Designing an antibody Fv against a bacterial acyl carrier protein

This site on a bacterial acyl carrier protein posed a mixed chemical problem: exposed hydrophobic side chains lay beside charges of both signs. A binder had to cover nonpolar surface without stripping water from charged groups and leaving them unpaired.

Target sequence: MTKEKFLEHLEDALQLDYKLSIDANLEDIEEYDSLGLISVIALYNHLFNVNIPGKILRECKNINDLIALIPSEHLES

Starting Fv: VH: EVQLVQSGAEVKKPGASVKVSCKASGYTSRFYFDHWVRQAPGQGLEWIGGIFPAIRNPKYRRKFQGRVTMTADTSTSTVYMELSSLRSEDTAVYYCTREEITDSSFGFDYWGQGTLVTVSS VL: DVQVTQSPSSLSASVGDRVTITCRSSQSLYDFLLDDYVSWYLHKPGKAPQLLIYGASTRASGVPDRFSGSGSGTDFTLTISSLQPEDFATYYCLQDGVDTDTFGQGTKVEIK

Co-folded model of the target and the binder:
């Protein structure tokens, strides 16, 4: 999966009506709240069969932090 | 089970820097934070900062911002804390600790043996 | 940084006593997943601290069931239901904040 494809999935999971920049900060995304985090946890489980603890997602600050959580075998350059 | 082994005691002069290492061995969770906590003589525990090696987002207590750097070398399973511009008030035992995080558990589970850093003229 | 205050700062107790220690933070932790990110530690001189309770109320592995935690929001409590000789130590709460973690100032439990 490419970084760009992951962003599309993230936009859908957060129900955004706009495109995310690869450089976006999570604090600037209103939908990245408690309910959004639940959706993102479900997304990682669905796409990669990985259970990301909510405490880990809580420490993420930008999109690159979320990409770093993708298992390396699932990420294309 | 994780074991944390720290580098040995250090004696420094005011104005110097110190770099303490913490080597992890044994089984570890996929998700963990490494933290540094100190105790000065007669004082309580003081959190200095922590690092999540996977995303390299260090967080530091405000009073140490600008004087502390935390780094991780995942190839050697070692984390480092460097504290610069040392003062006598920095004399303390410094602990590394690992917070293993699962979907049902967290907290500072594993602690190193401590490293005494003495700052004296 | 979040302010965290423990009460009392010290207490004297006998073996068999029920001991209660409180921890108050200056603000509620922002809760993304309905978790209370408070943990409790036991510390004896010359030894590393030991995790007792995480998530405000969950005992860590190997911790005796006389230790219990409760509370939510800004107010948290550690209870030792029947104090044992090995429980004379200093106890710390830790509040896990978004950008910083903060220890309380500690509660020293001494033999009466």
């Amino acid at each position: 999966m490419t970084k760009e494809k992951f962003l599309e999935h993230l936009e859908d999971a957060l129900q955004l009506d706009y495109k995310l920049s690869i450089d976006a900060n999570l604090e600037d995304i209103e939908e990245y709240d408690s309910l959004g985090l639940i959706s993102v946890i479900a997304l990682y489980n669905h796409l990669f069969n990985v259970n990301i603890p909510g405490k880990i997602l809580r420490e993420c600050k930008n999109i690159n932090d979320l990409i770093a959580l993708i298992p390396s075998e699932h990420l294309e350059s | 089970e994780v074991q944390l082994v720290q580098s040995g005691a250090e004696v420094k002069k005011p104005g110097a820097s110190v770099k303490v290492s913490c080597k992890a061995s044994g089984y570890t969770s996929r998700f963990y934070f490494d933290h540094w906590v100190r105790q000065a003589p007669g004082q309580g525990l003081e959190w200095i900062g922590g690092i999540f090696p996977a995303i390299r987002n260090p967080k530091y207590r405000r009073k140490f911002q600008g004087r502390v750097t935390m780094t991780a070398d995942t190839s050697t399973s070692t984390v480092y804390m460097e504290l610069s511009s040392l003062r006598s008030e920095d004399t303390a035992v410094y602990y590394c600790t690992r917070e293993e995080i699962t979907d049902s558990s967290f907290g500072f589970d594993y602690w190193g043996q401590g490293t005494l850093v003495t700052v004296s003229s | 940084d979040v302010q965290v205050t423990q009460s009392p700062s010290s207490l004297s107790a006998s073996v068999g006593d029920r001991v209660t220690i409180t921890c108050r933070s200056s603000q509620s932790l922002y809760d993304f997943l309905l978790d209370d990110y408070v943990s409790w530690y036991l510390h004896k001189p010359g030894k590393a601290p030991q995790l007792l309770i995480y998530g405000a109320s969950t005992r860590a592995s190997g911790v005796p069931d006389r230790f219990s935690g409760s509370g939510s929001g800004t107010d948290f409590t550690l209870t030792i239901s029947s104090l044992q000789p090995e429980d004379f130590a200093t106890y710390y709460c830790l509040q896990d904040g978004v950008d910083t973690d903060t220890f309380g100032q500690g509660t020293k439990v001494e033999i009466k």

Nothing here was measured; all structures and binding effects were computational predictions. HC and LC mark the antibody's heavy and light chains, residues without a chain label belong to the target, and numbering is sequential along each chain.

Initially, the HC loops gathered around Pro53, Lys55, Ile56 and Glu59, while the LC reached Lys55, Arg58 and the helix bearing Leu37, Ile38 and Ile41. Each variant was compared with its parent, the best design up to that point.

1. HC p.Ala54Leu + p.Ile55Leu was predicted to be beneficial and became the parent. In CDR-H2, HC Leu54 grazed Ala68 and Leu69, where alanine had made no steady contact, and HC Leu55 added Glu59 and Cys60 to the existing packing against Asp65. HC Arg30 gained a hydrogen bond to the Ile70 backbone, while HC Phe52 traded Leu69 for Glu59. Broader coverage probably helped, though neither leucine was tested alone.

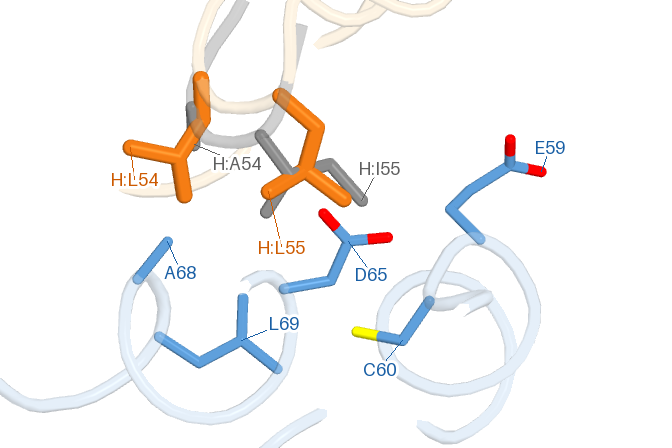
HC p.Ala54Leu + p.Ile55Leu, with old side chains in gray, new ones in orange, and target Glu59, Cys60, Asp65, Ala68 and Leu69 in blue. The close-ups each come from a single predicted structure, whose polar contacts are dashed; the description keeps to bonds found in a majority of the models.

2. HC p.Asp103Pro + LC p.Tyr37Phe was predicted to be neutral, so the parent stayed. The CDR-H3 aspartate's hydrogen bond to Asn51 gave way to a faint proline contact with Pro53. In CDR-L1, the aromatic ring lost Lys55, but LC Leu34 picked it up, perhaps compensating.

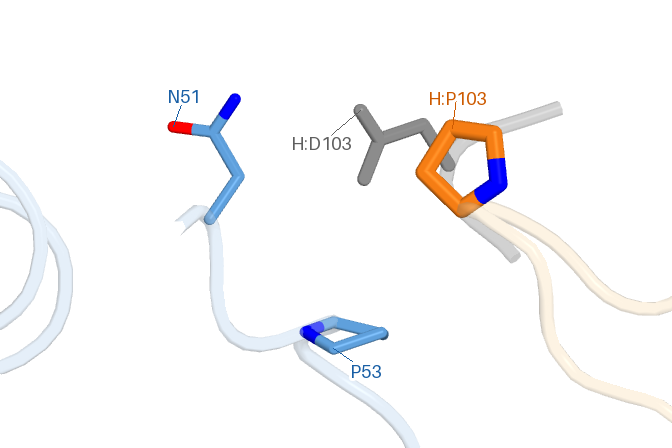
HC p.Asp103Pro beside target Asn51 and Pro53.

3. The calculation neither favored nor disfavored HC p.Asn57Lys, which was not kept. This CDR-H2 asparagine had only brushed Glu59, whereas lysine formed a salt bridge with Asp65. Losing the HC Arg30 hydrogen bond and the HC Leu55 contact with Cys60 may have cancelled any gain.

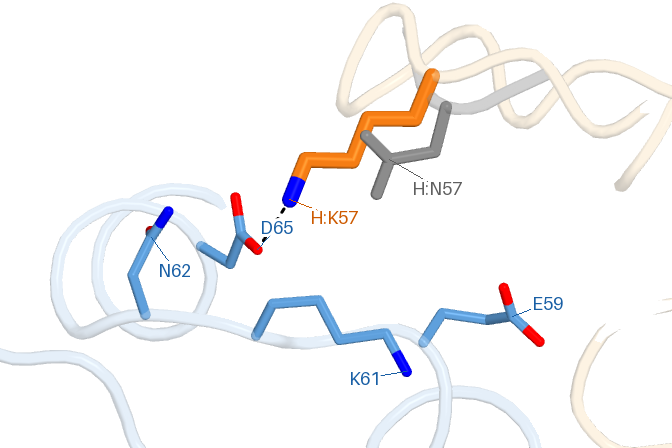
HC p.Asn57Lys with target Glu59, Lys61, Asn62 and Asp65.

4. HC p.Ile101Val was favored by the calculation and carried forward. Although a methylene smaller, valine in CDR-H3 lay against Pro53, Lys55 and Ile56 just as isoleucine had, and HC Arg30 lost its hydrogen bond to Ile70. These contacts did not explain the improvement.

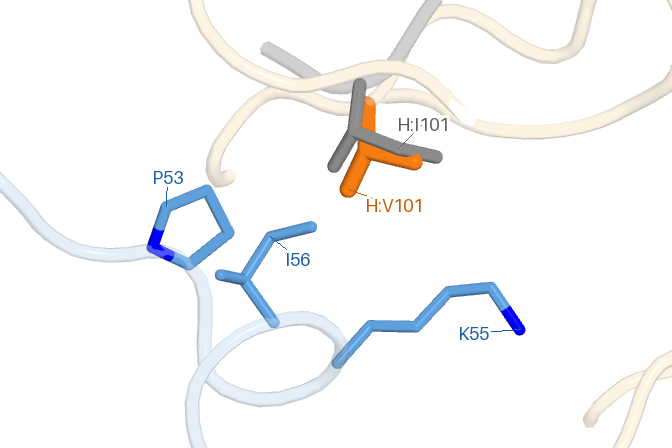
HC p.Ile101Val with target Pro53, Lys55 and Ile56.

5. HC p.Phe33Val was predicted to be deleterious and was dropped. The CDR-H1 ring had spanned Lys55, Ile56 and Glu59, while valine scarcely reached Ile56. A short, branched side chain apparently could not replace a broad face, which can pack against even the methylenes of charged residues.

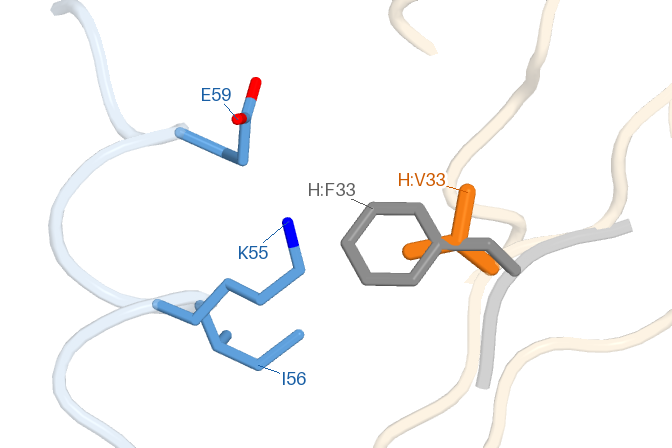
HC p.Phe33Val with target Lys55, Ile56 and Glu59.

6. The calculation strongly disfavored HC p.Phe31Ile + LC p.Leu34Glu, and the parent stood. In CDR-H1, phenylalanine had covered Ile52, Pro53 and Ile56; isoleucine retained only Ile56, and HC Val101 lost Lys55. LC Glu34 kept leucine's packing against Lys55 and added a salt bridge to Arg58. Lost hydrophobic coverage plausibly outweighed that ion pair, although the glutamate might have carried its own cost.

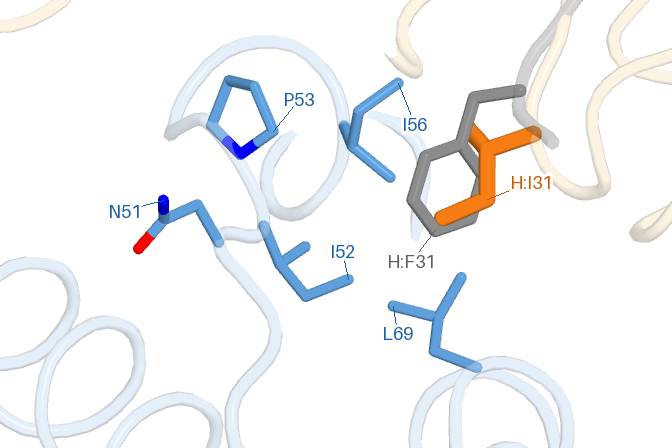
HC p.Phe31Ile near target Ile52, Pro53 and Ile56.

7. HC p.Phe31Ile + LC p.Phe32Leu was predicted to be strongly deleterious and was discarded. Isoleucine again gave up Ile52 and Pro53, HC Val101 again lost Lys55, and the mutated CDR-L1 residue shifted from Leu37 to Ile38. The repeated pattern suggested that the HC Phe31 ring mattered, without isolating its effect.

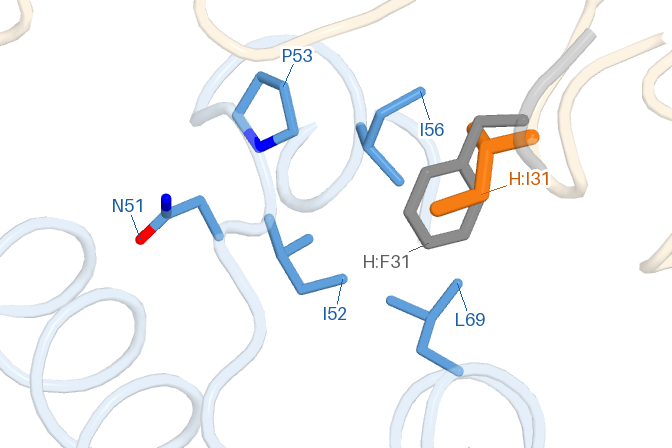
HC p.Phe31Ile with target Asn51, Ile52, Pro53, Ile56 and Leu69.

8. LC p.Asp31Glu came out neutral in the calculation and was not adopted. Aspartate in CDR-L1 had formed a salt bridge with Arg58, whereas the longer glutamate found no stable partner. That bridge seemed to contribute little, as is common when water competes for both charges.

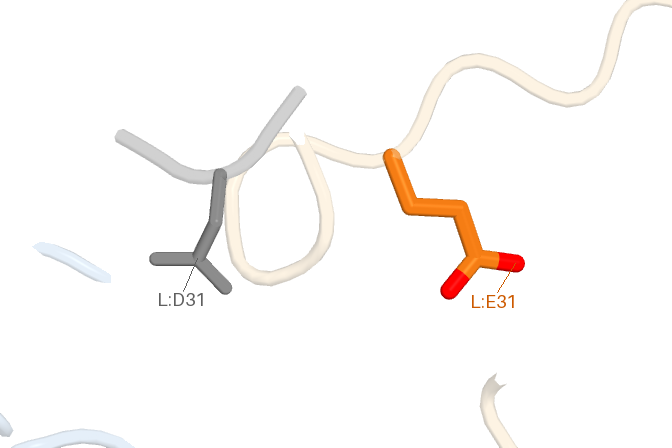
LC p.Asp31Glu, with the old binder superimposed on the new pose and no target residue near enough to draw.

9. For HC p.Asn57Ser + LC p.Leu34Arg, the predicted effect was neutral, leaving the parent in place. Serine gave up marginal contacts with Glu59 and Lys61, and arginine lost leucine's packing against Lys55, while LC Phe32 gained Ile38. Neither original side chain appeared essential.

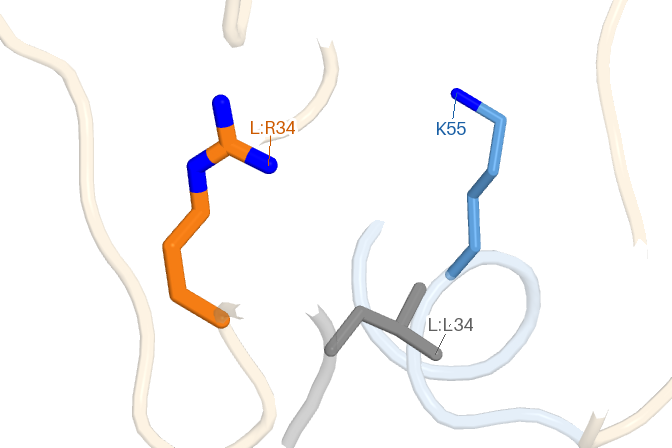
LC p.Leu34Arg with target Lys55.

10. HC p.Glu99Tyr was strongly disfavored by the calculation and set aside. The CDR-H3 glutamate had formed a salt bridge with Lys55; tyrosine made no lasting target contact. HC Val101 also lost Lys55, and HC Arg30 lost Pro71. The penalty could have come from removing negative charge near the lysine, from fitting in a bulky ring, or from both.

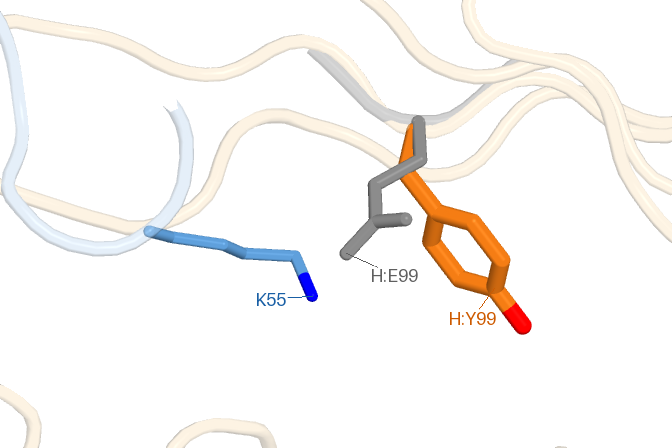
HC p.Glu99Tyr with target Lys55.

11. HC p.Phe52Leu + p.Asp103Pro was predicted to be beneficial and replaced the parent. Leucine preserved the CDR-H2 contacts with Ile56 and Glu59, while proline settled against Asn51 and Pro53, which aspartate had only skimmed in the parent. HC Phe31 gained Val50, HC Leu54 gained Leu69, and LC Phe32 gained Ile38. Better nonpolar packing probably outweighed the losses, which included the HC Glu99 salt bridge, so that bridge alone seemed unlikely to explain variant 10. Proline had also appeared in a neutral pair, and neither mutation could be credited separately.

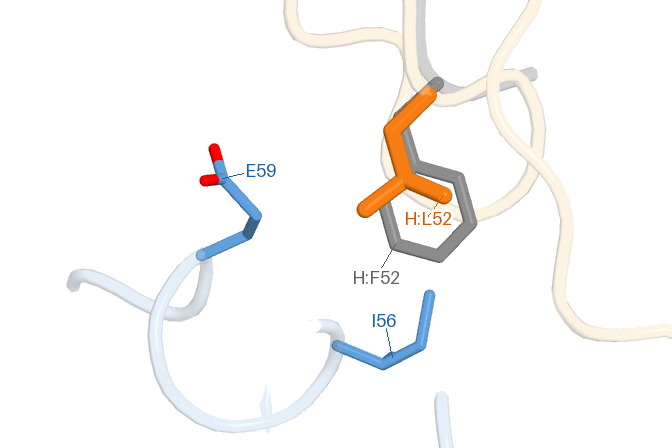
HC p.Phe52Leu with target Ile56 and Glu59.

12. HC p.Phe31Gly + LC p.Asp96Gln was predicted to be strongly deleterious and went no further. Glycine left only a trace of contact with Ile56, where the ring had also covered Val50, Ile52 and Pro53. In CDR-L3, glutamine lost aspartate's salt bridge and backbone hydrogen bond to Lys55, and CDR-H2 packing thinned as well. Either mutation could have been costly.

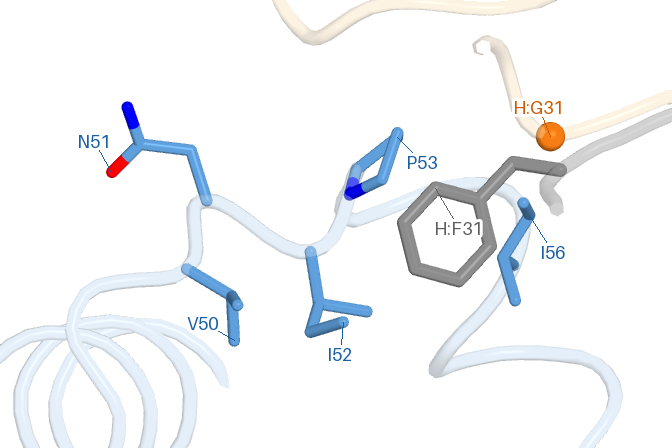
HC p.Phe31Gly with target Val50, Asn51, Ile52, Pro53 and Ile56.

13. The calculation was indifferent to HC p.Asn57Lys + LC p.Tyr37Phe, so the parent remained. Lysine again replaced glancing contacts with a bridge to Asp65, and LC Phe37 kept Lys55 while adding Arg58. HC Glu99 paired with Lys55 and LC Asp96 with Arg58, but the latter acid lost its backbone hydrogen bond, and HC Leu52 lost Ile56. These exchanges may have balanced out.

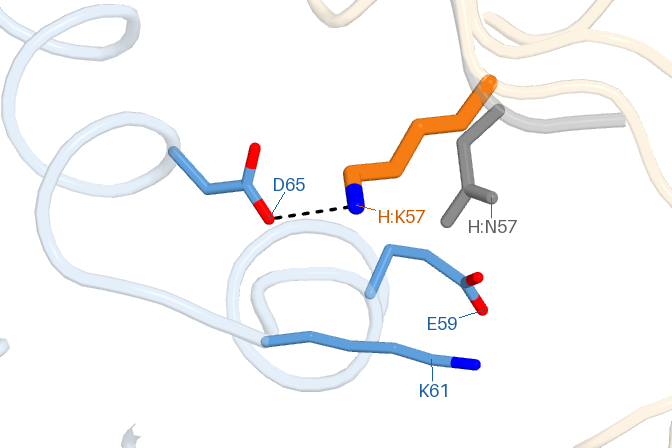
HC p.Asn57Lys with target Glu59, Lys61 and Asp65.

14. HC p.Phe106Tyr + LC p.Asp31Pro was predicted to be neutral and was not retained. Tyrosine turned a slight CDR-H3 contact with Lys55 into packing, while proline removed the bridge to Arg58. LC Tyr37 and LC Asp96 engaged that arginine instead, possibly compensating. Lys55 regained HC Glu99 but lost some LC contacts.

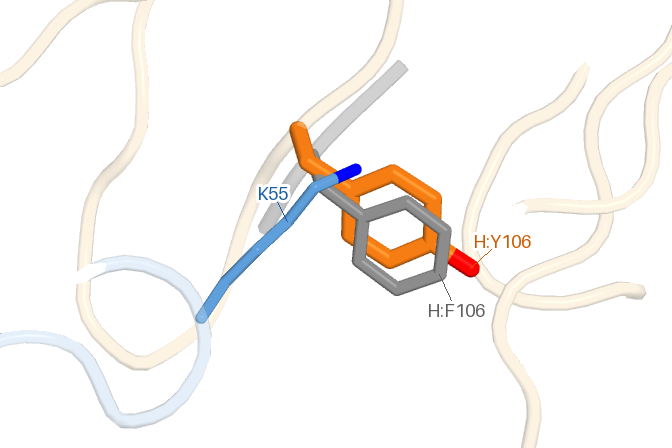
HC p.Phe106Tyr with target Lys55.

15. With HC p.Arg30Thr + LC p.Tyr30Lys, the prediction was neutral and the parent was kept. Threonine in CDR-H1 lost arginine's hydrogen bond to the Leu69 backbone, and the CDR-L1 position made no steady contact before or after. Nearby, the HC Glu99 bridge returned as the LC Asp31 bridge disappeared. Both mutated positions appeared peripheral.

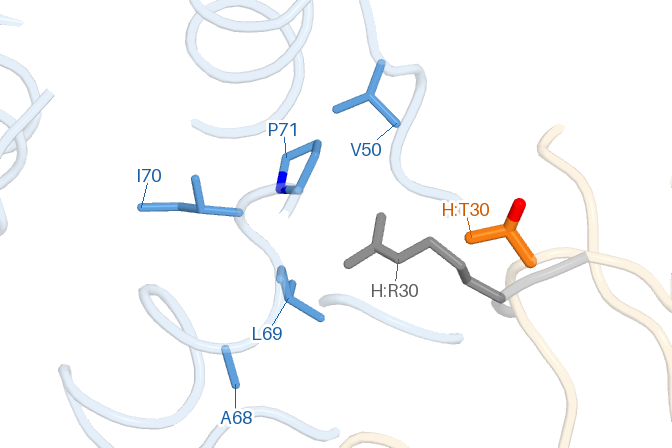
HC p.Arg30Thr with target Val50, Ala68, Leu69, Ile70 and Pro71.

The best design was variant 11, carrying HC p.Phe52Leu + p.Ala54Leu + p.Ile55Leu + p.Ile101Val + p.Asp103Pro with an unchanged LC. The calculation strongly favored it over the start, and its interface was predicted with confidence.

Final Fv: VH: EVQLVQSGAEVKKPGASVKVSCKASGYTSRFYFDHWVRQAPGQGLEWIGGILPLLRNPKYRRKFQGRVTMTADTSTSTVYMELSSLRSEDTAVYYCTREEVTPSSFGFDYWGQGTLVTVSS VL: DVQVTQSPSSLSASVGDRVTITCRSSQSLYDFLLDDYVSWYLHKPGKAPQLLIYGASTRASGVPDRFSGSGSGTDFTLTISSLQPEDFATYYCLQDGVDTDTFGQGTKVEIK

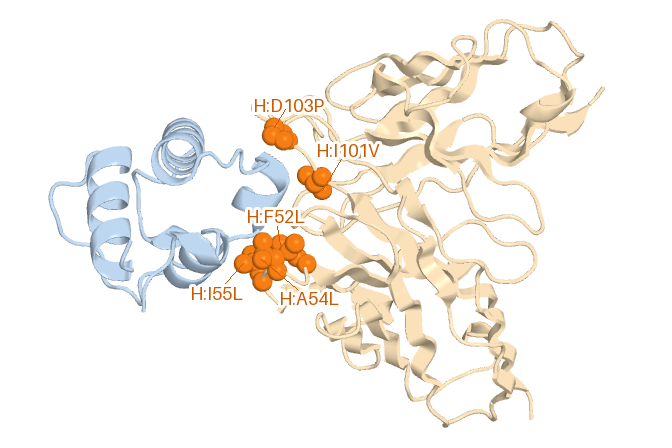
The whole final complex, with the target in pale blue, the binder in pale orange, and side chains that differ from the start as orange spheres.

Taken together, the predictions favored broad hydrophobic coverage around Pro53 and Ile56. That meant an aromatic ring at HC position 33 and probably at HC position 31, with valine preferred to isoleucine at HC position 101. Leucines at HC positions 52, 54 and 55 and proline at HC position 103, all introduced in paired mutations, covered surface from Asn51 to Leu69. Around Lys55, the predictions favored keeping the acidic HC Glu99 and, less certainly, LC Asp96. Hydrophobic LC Phe32 and LC Leu33 covered the helix bearing Leu37, Ile38 and Ile41, although their contribution was never isolated.

The changes to avoid were shrinking the CDR-H1 rings and replacing the acids facing Lys55. Variants with extra salt bridges to Asp65 or Arg58 brought no predicted gain in binding.